# Mutating an antibody against a bacterial KaiB protein

The target is a bacterial circadian clock protein of the KaiB family: MDTEQGQYVLRLYISGMTSNSRKAIENTKKICDEFLEGHYELEIIDIHQQPIFAKEGQIVAAPTLVKELPPPLRKFIGDMSKTERILAGLDLRKKN

The starting antibody Fv, with heavy (HC) and light (LC) chains each numbered sequentially: VH: QVQLVESGPALVKPTQTLTLTCSFSGFSLTRRYARISWIRQPPGKALEWLALIFGNDIKAYSSSLKTRLTISKDTSKSQVVLTMTNMDPVDTATYYCARKGPPVSFSGVEMDLWGRGTLVTVSS VL: QPVLTQPPSASGTPGQRVTISCSGSSSNIGDLIVSWYQQVPGTAPKLLIYGNDFRPSGVPDRFSGSKSATSASLAISGLQSEDEADYYCAAHGGSNSLELVFGGGTKLTVL

A model of the two together, with the target as the first chain:
């Protein structure tokens, strides 16, 4: 029984700790903490420091948020400030 | 429970090859960027990073030691293995394995789960 | 590959605030992303700070990190006797490198 089952696995690719990168980090953490507390892993990857991950992740812009799990894979480009679009793409928006 | 345990010989002779095993439980290395690193610490000295391996089999080695190091994994046994050739008394150290853990980390610098370490003495 | 320089020792009394610095080889730690580790003698290191100033769950909020273009700092407020330990900064070893570099460590004594 894998303790990681049902968990969101997210990767946020940034290029240096710029103001845009910090906004993306903060916005992503807020979403994860509010909607996914206890059920996510978020890895922040600085492709300025480690450019091999840009190729490996097929990343052509930064910041980019990638949801790897649960399937399907989703990518979001920008500072993650458009919360409702991110939630919808992560399947986290509740229906009324 | 999530754990890492280092195992290997406590004593090796100069020129011998050291083989260390990191046995882990409570998580897996099947995800692409899951990783385990090896770090050593000579008695009374600073920490020194040695190598890492990712779940997708990407590997990296300390530039000063890369000709002496090989890292591999066996995900079915939940093990990561480090070999270090041509051991010398200056390689006497406590050897740790460590991994990145949830929920948030920066790649390559966050190791929040460490084994207890294993002391390796290199002496004739 | 950058060299991370830390003072070899620091001290304080209970309740005080102590700061431990970490600087790069040219006093420029600029684009590096820094983490901090605590090591109580005889034990494995414990992560205190990641991403320059983020604190993992379970680490008291009296530990804080900061970073400028020329240095990174770990601050410990409300110093307690159990904070007596070795403290290491760490960062990537340079451009296009997966290599991690540790500072030389700072021994903190609580007087």

All structures and effects on binding described here come from a prediction model, not from experiments.

## Heavy- and light-chain loops

Trial 1 combines HC Y33N/G108P with LC Y50R and is predicted to impair binding severely. HC Y33, in CDR-H1, packs against target R11 and F53, a surface that asparagine is probably too small to cover. The other sites, in CDR-H3 and the framework, only graze the target. The variant cannot be placed reliably, so the cause is uncertain.

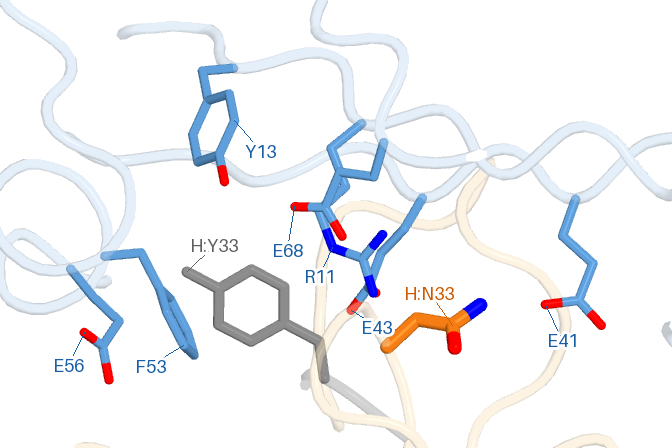
HC Y33N is overlaid on the parent pose near target R11 and F53, with the old side chain gray, the new one orange and the target blue. These views use one predicted model apiece and draw its polar contacts as dashes; a bond that most other predictions lack is treated as absent in the text.

In trial 2, LC L32H/D53W/L98T ranks lower. Tryptophan cannot reproduce the salt bridge from LC D53 (CDR-L2) to target R22, and threonine offers less surface than LC L98 (CDR-L3) to target Q50 and F53. Without a dependable pose, these remain suspicions.

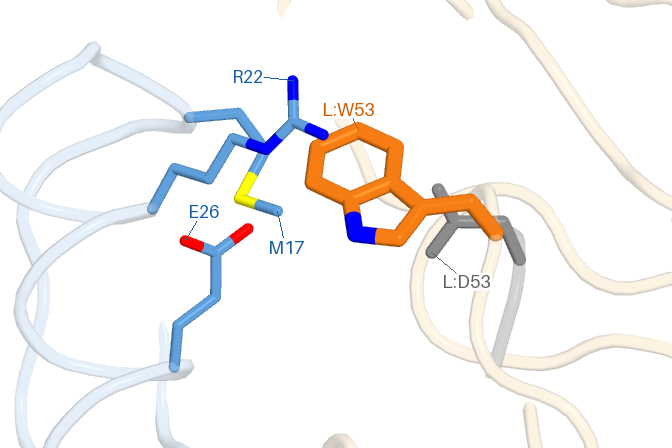
LC D53W is shown with target M17, R22 and E26.

Trial 3, HC P103T with LC N52Y/F54Y, leaves predicted binding about unchanged. In CDR-H3, threonine keeps proline's packing on target Y40 and backbone hydrogen bond with target L42. In CDR-L2, Y52 now packs on target M17, while Y54 trades packing on target I25 and K29 for a hydrogen bond to target E26. Gains and losses may cancel, and the parent sequence stays.

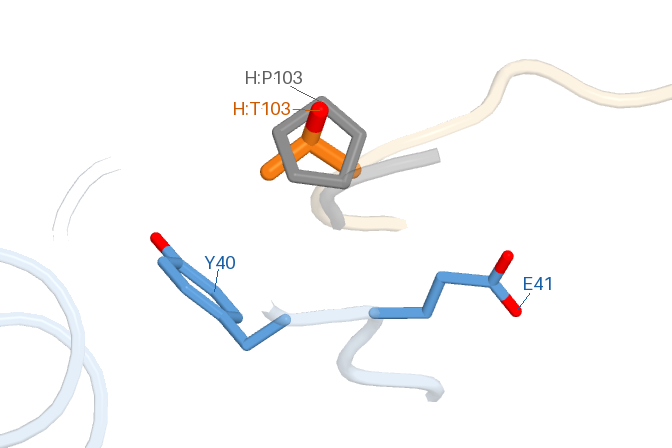
HC P103T is shown beside target Y40 and E41.

Trial 4 pairs HC S107T with LC H92N and is predicted to improve binding. In CDR-H3, threonine retains serine's hydrogen bonds to target E43 and the I44 backbone, while its packing moves from target E43 and I45 to F53. Its branched shape suits an extended strand, which may help. In CDR-L3, N92 hydrogen bonds to target Q49, where histidine engaged Q50. Both mutations enter the parent sequence.

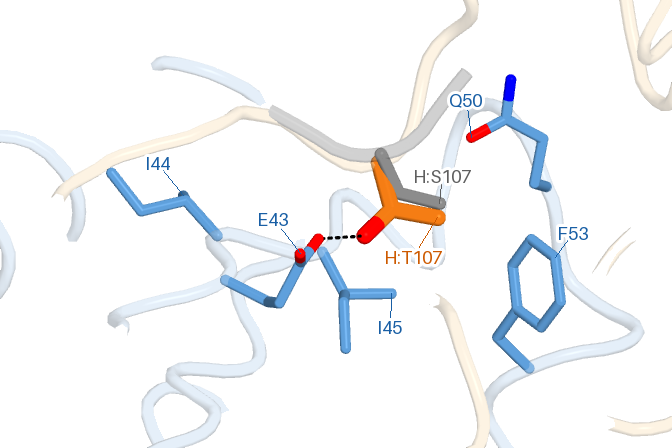
HC S107T is shown with target E43, I44, I45 and F53.

HC N56A/P103I with LC L32G, trial 5, is predicted to weaken binding. Alanine removes the CDR-H2 hydrogen bond to target E56. HC I103 still packs on target Y40, but both it and HC S105 lose their backbone bonds with target L42, suggesting that the pairing between CDR-H3 and this strand frays.

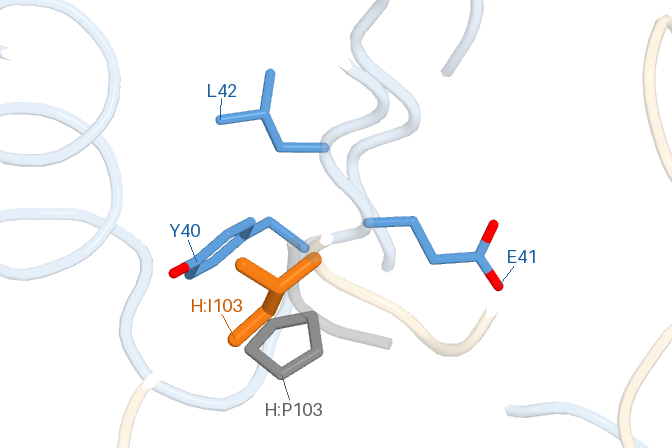
HC P103I is shown with target Y40, E41 and L42.

Trial 6 makes HC R32S/Y33G and LC D31G, and ranks lower. Serine replaces an arginine that lies near the like-charged target R11 but salt bridges to target E68; it hydrogen bonds to R11 instead. The likelier cost is HC G33, which gives up the ring's broad packing on target R11, E43, I45, F53 and E56. LC G31 (CDR-L1) keeps its backbone bond to target Q49.

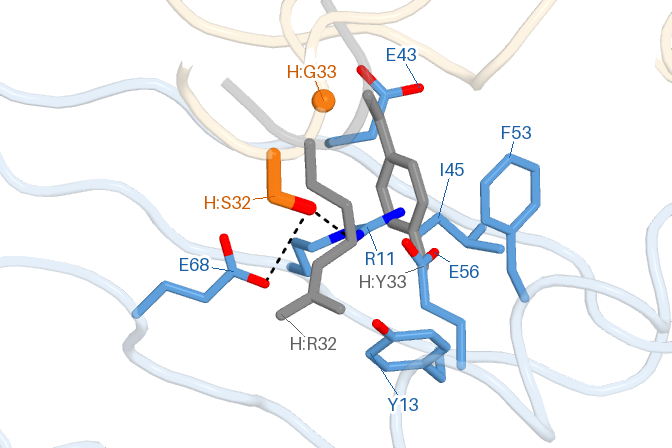
HC R32S/Y33G is shown with target R11, I45, F53 and E68.

## The surface around target M17, R22 and Q49

In trial 7, LC N52R/S95A/S97F is predicted to be very damaging. The original residues only brush the target, N52 at M17 and the CDR-L3 serines around Q49. Arginine and phenylalanine might crowd these margins, but the model finds no convincing pose to show it.

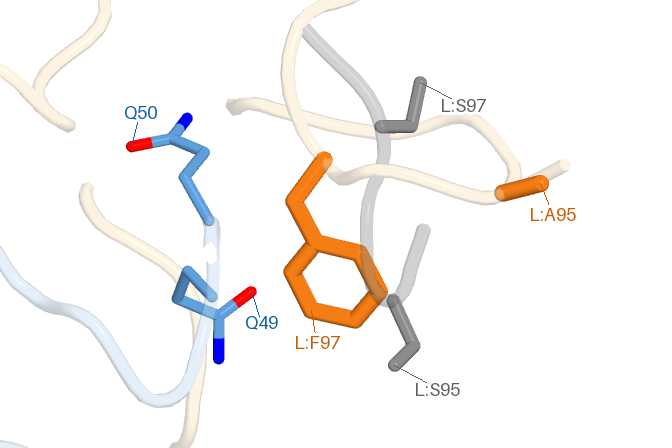
LC S95A/S97F is overlaid on the parent pose beside target Q49 and Q50.

Trial 8 joins HC P102L/F106I to LC I33Y and is predicted to boost binding. In CDR-L1, tyrosine extends isoleucine's packing on target M17 to D46 and Q49, and hydrogen bonds to D46. In CDR-H3, I106 keeps target I44 but lets go of M17 and I25, and L102 loses proline's contact with target E41. The tyrosine is a plausible source of the gain, though it is not tested alone. All three are carried forward.

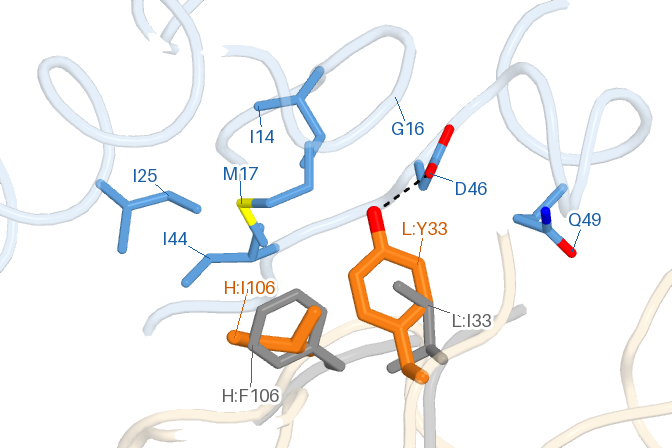
LC I33Y and HC F106I are shown with target M17, I25, I44, D46 and Q49.

LC D31G/N52D, in trial 9, ranks much lower. The backbone bond from LC 31 to target Q49 survives, and neither residue at LC 52 holds a steady contact. CDR-H1 loses contacts with target E4, but nothing local explains so large a drop.

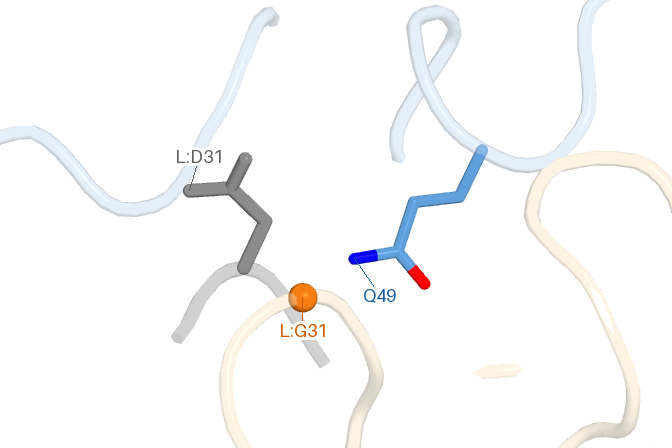
LC D31G is shown beside target Q49.

Trial 10 introduces LC Y33I/D53R and is predicted to diminish binding sharply. Isoleucine still packs on target M17 and D46, but forfeits the hydrogen bond to D46 and the packing on Q49. Arginine turns the salt bridge with target R22 into a meeting of positive charges. Either could be costly.

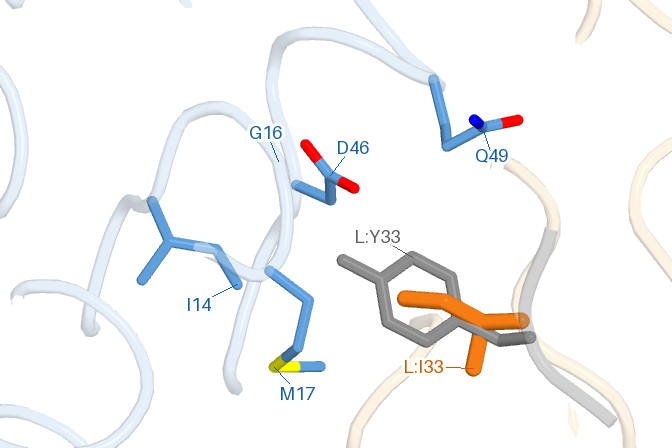
LC Y33I is shown with target M17, D46 and Q49.

## The face around target R11, E43 and F53

Trial 11, HC Y33F/V109D with LC D31G, is predicted to weaken binding greatly. The HC 33 ring loses its hydrogen bond to target E56 and shifts from target I45 and F53 toward V9 and E43. HC D109 (CDR-H3) drops valine's faint contact with target Q50. LC G31 no longer bonds to target Q49, and LC S97 loses its hold there too.

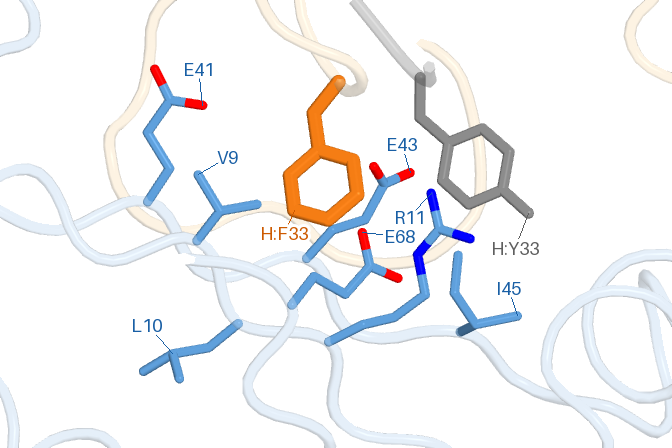
HC Y33F is shown with target V9, R11, E43 and I45.

For trial 12, HC Y33F/V109D/D112G is predicted to be advantageous. Here F33 packs on target R11, E43, I45 and F53, so the hydroxyl appears dispensable while the ring stays seated. Neither D109 nor G112, both in CDR-H3, steadily contacts the target. The contrast with trial 11 points to keeping LC D31, adding HC D112G, or both. This variant becomes the parent sequence.

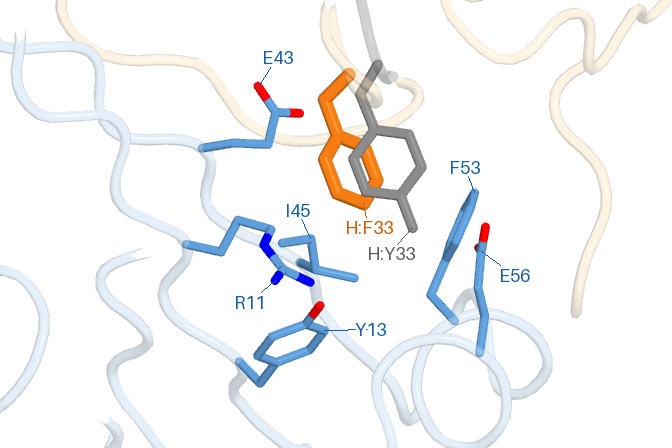
HC Y33F is shown with target R11, E43, I45 and F53.

With HC R35Y/P103E and LC L98D, trial 13 ranks far lower. Tyrosine abolishes the salt bridge from HC R35 (CDR-H1) to target E43, and HC E103 puts a negative charge near target D33. LC D98 loses leucine's slight contacts, and the pose shifts. Poorer charge matching is a reasonable explanation.

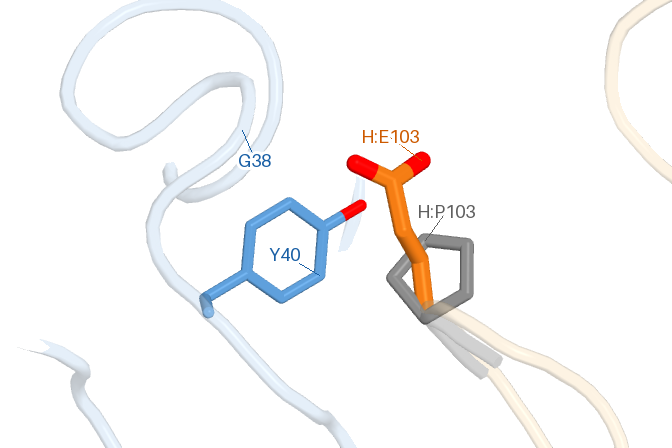
HC P103E is shown near target G38 and Y40.

Trial 14 combines HC R32Y with LC Y50K/S97Y and is predicted to impair binding heavily. HC Y32 replaces a like-charge approach to target R11 with packing, and LC Y97 adds packing on target Q49. In the framework, LC K50 loses only a glancing contact with target K29. These contacts do not account for the result.

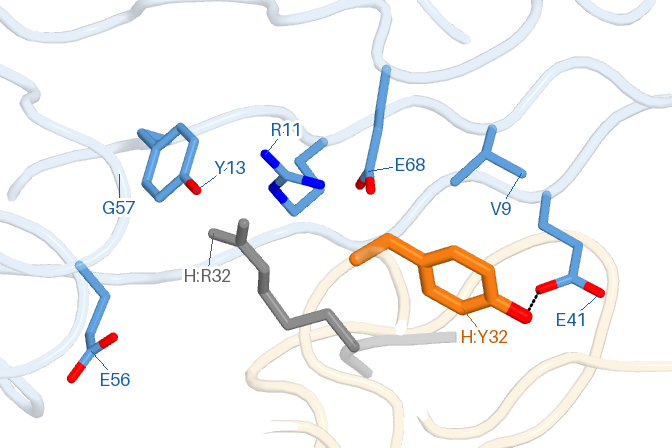
HC R32Y is shown with target V9, R11 and E68.

## The helix around target I52 and the neighboring strand

In trial 15, HC N56I with LC L98Y is predicted to diminish binding. The tyrosine gains packing on target Q50, P51 and I52 and a hydrogen bond to the I52 backbone. Isoleucine, however, cannot hydrogen bond to target E56. As in trial 5, losing that polar partner may outweigh new contacts elsewhere.

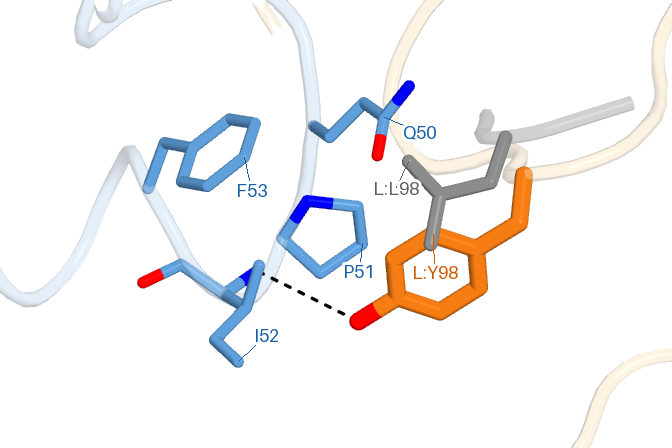
LC L98Y is shown with target Q50, P51, I52 and F53.

HC R35S/S105D/T107S, trial 16, is predicted to be highly damaging. In the parent sequence, all three residues engage target E43. The mutations remove the arginine's positive charge and put an acid where S105 hydrogen bonds to that glutamate. Repulsion is plausible, although no reliable pose emerges.

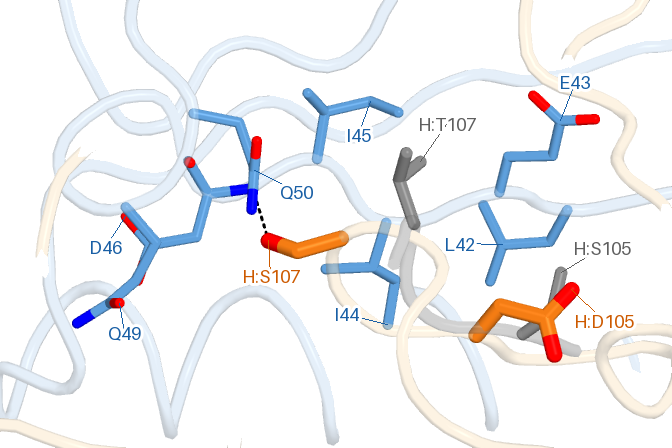
HC S105D/T107S is shown with target L42, E43, I44 and I45.

Trial 17 brings together HC R35M/K100H and LC D31S, and ranks much lower. Methionine and histidine give up the salt bridges that HC R35 and K100 (CDR-H3) make with target E43, while LC S31 preserves the backbone bond to target Q49. Every trial replacing HC R35 fares badly, suggesting that E43 needs this positive partner.

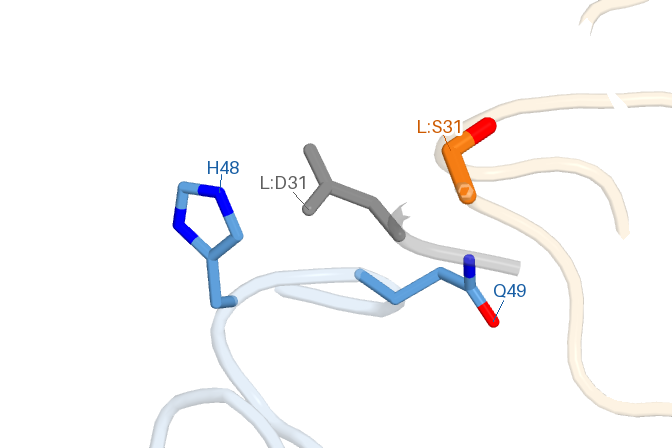
LC D31S is shown beside target H48 and Q49.

## The whole interface

The best design comes from trial 12 and carries HC Y33F/P102L/F106I/S107T/V109D/D112G and LC I33Y/H92N. It ranks far above the start, with a confidently modelled interface.

Its sequence is: VH: QVQLVESGPALVKPTQTLTLTCSFSGFSLTRRFARISWIRQPPGKALEWLALIFGNDIKAYSSSLKTRLTISKDTSKSQVVLTMTNMDPVDTATYYCARKGLPVSITGDEMGLWGRGTLVTVSS VL: QPVLTQPPSASGTPGQRVTISCSGSSSNIGDLYVSWYQQVPGTAPKLLIYGNDFRPSGVPDRFSGSKSATSASLAISGLQSEDEADYYCAANGGSNSLELVFGGGTKLTVL

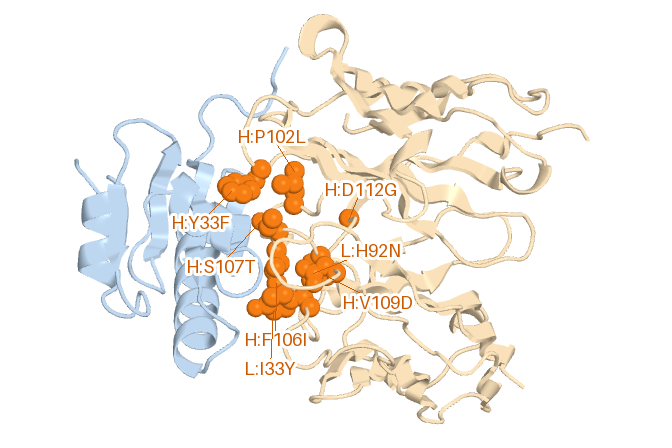
The final complex shows the target in pale blue, the binder in pale orange and the mutated side chains as orange spheres.

The predictions favor a CDR-H3 whose backbone, at HC 103, 105 and 107, pairs with target L42 and I44. Target E43 is best met by positive side chains at HC 35 and 100 and small hydroxyl-bearing ones at HC 105 and 107. An aromatic ring at HC 33 covers target R11, I45 and F53, and asparagine at HC 56 serves target E56. On the light chain, the model prefers tyrosine at LC 33 against target M17, D46 and Q49, and aspartate at LC 53 opposite target R22.

The same predictions argue against shrinking HC 33, placing acids at HC 103 or 105, putting a positive charge at LC 53, or replacing LC D31, whose role remains unclear. Because mutations always come in groups, these preferences are inferences, and extra contacts alone do not guarantee better predicted binding.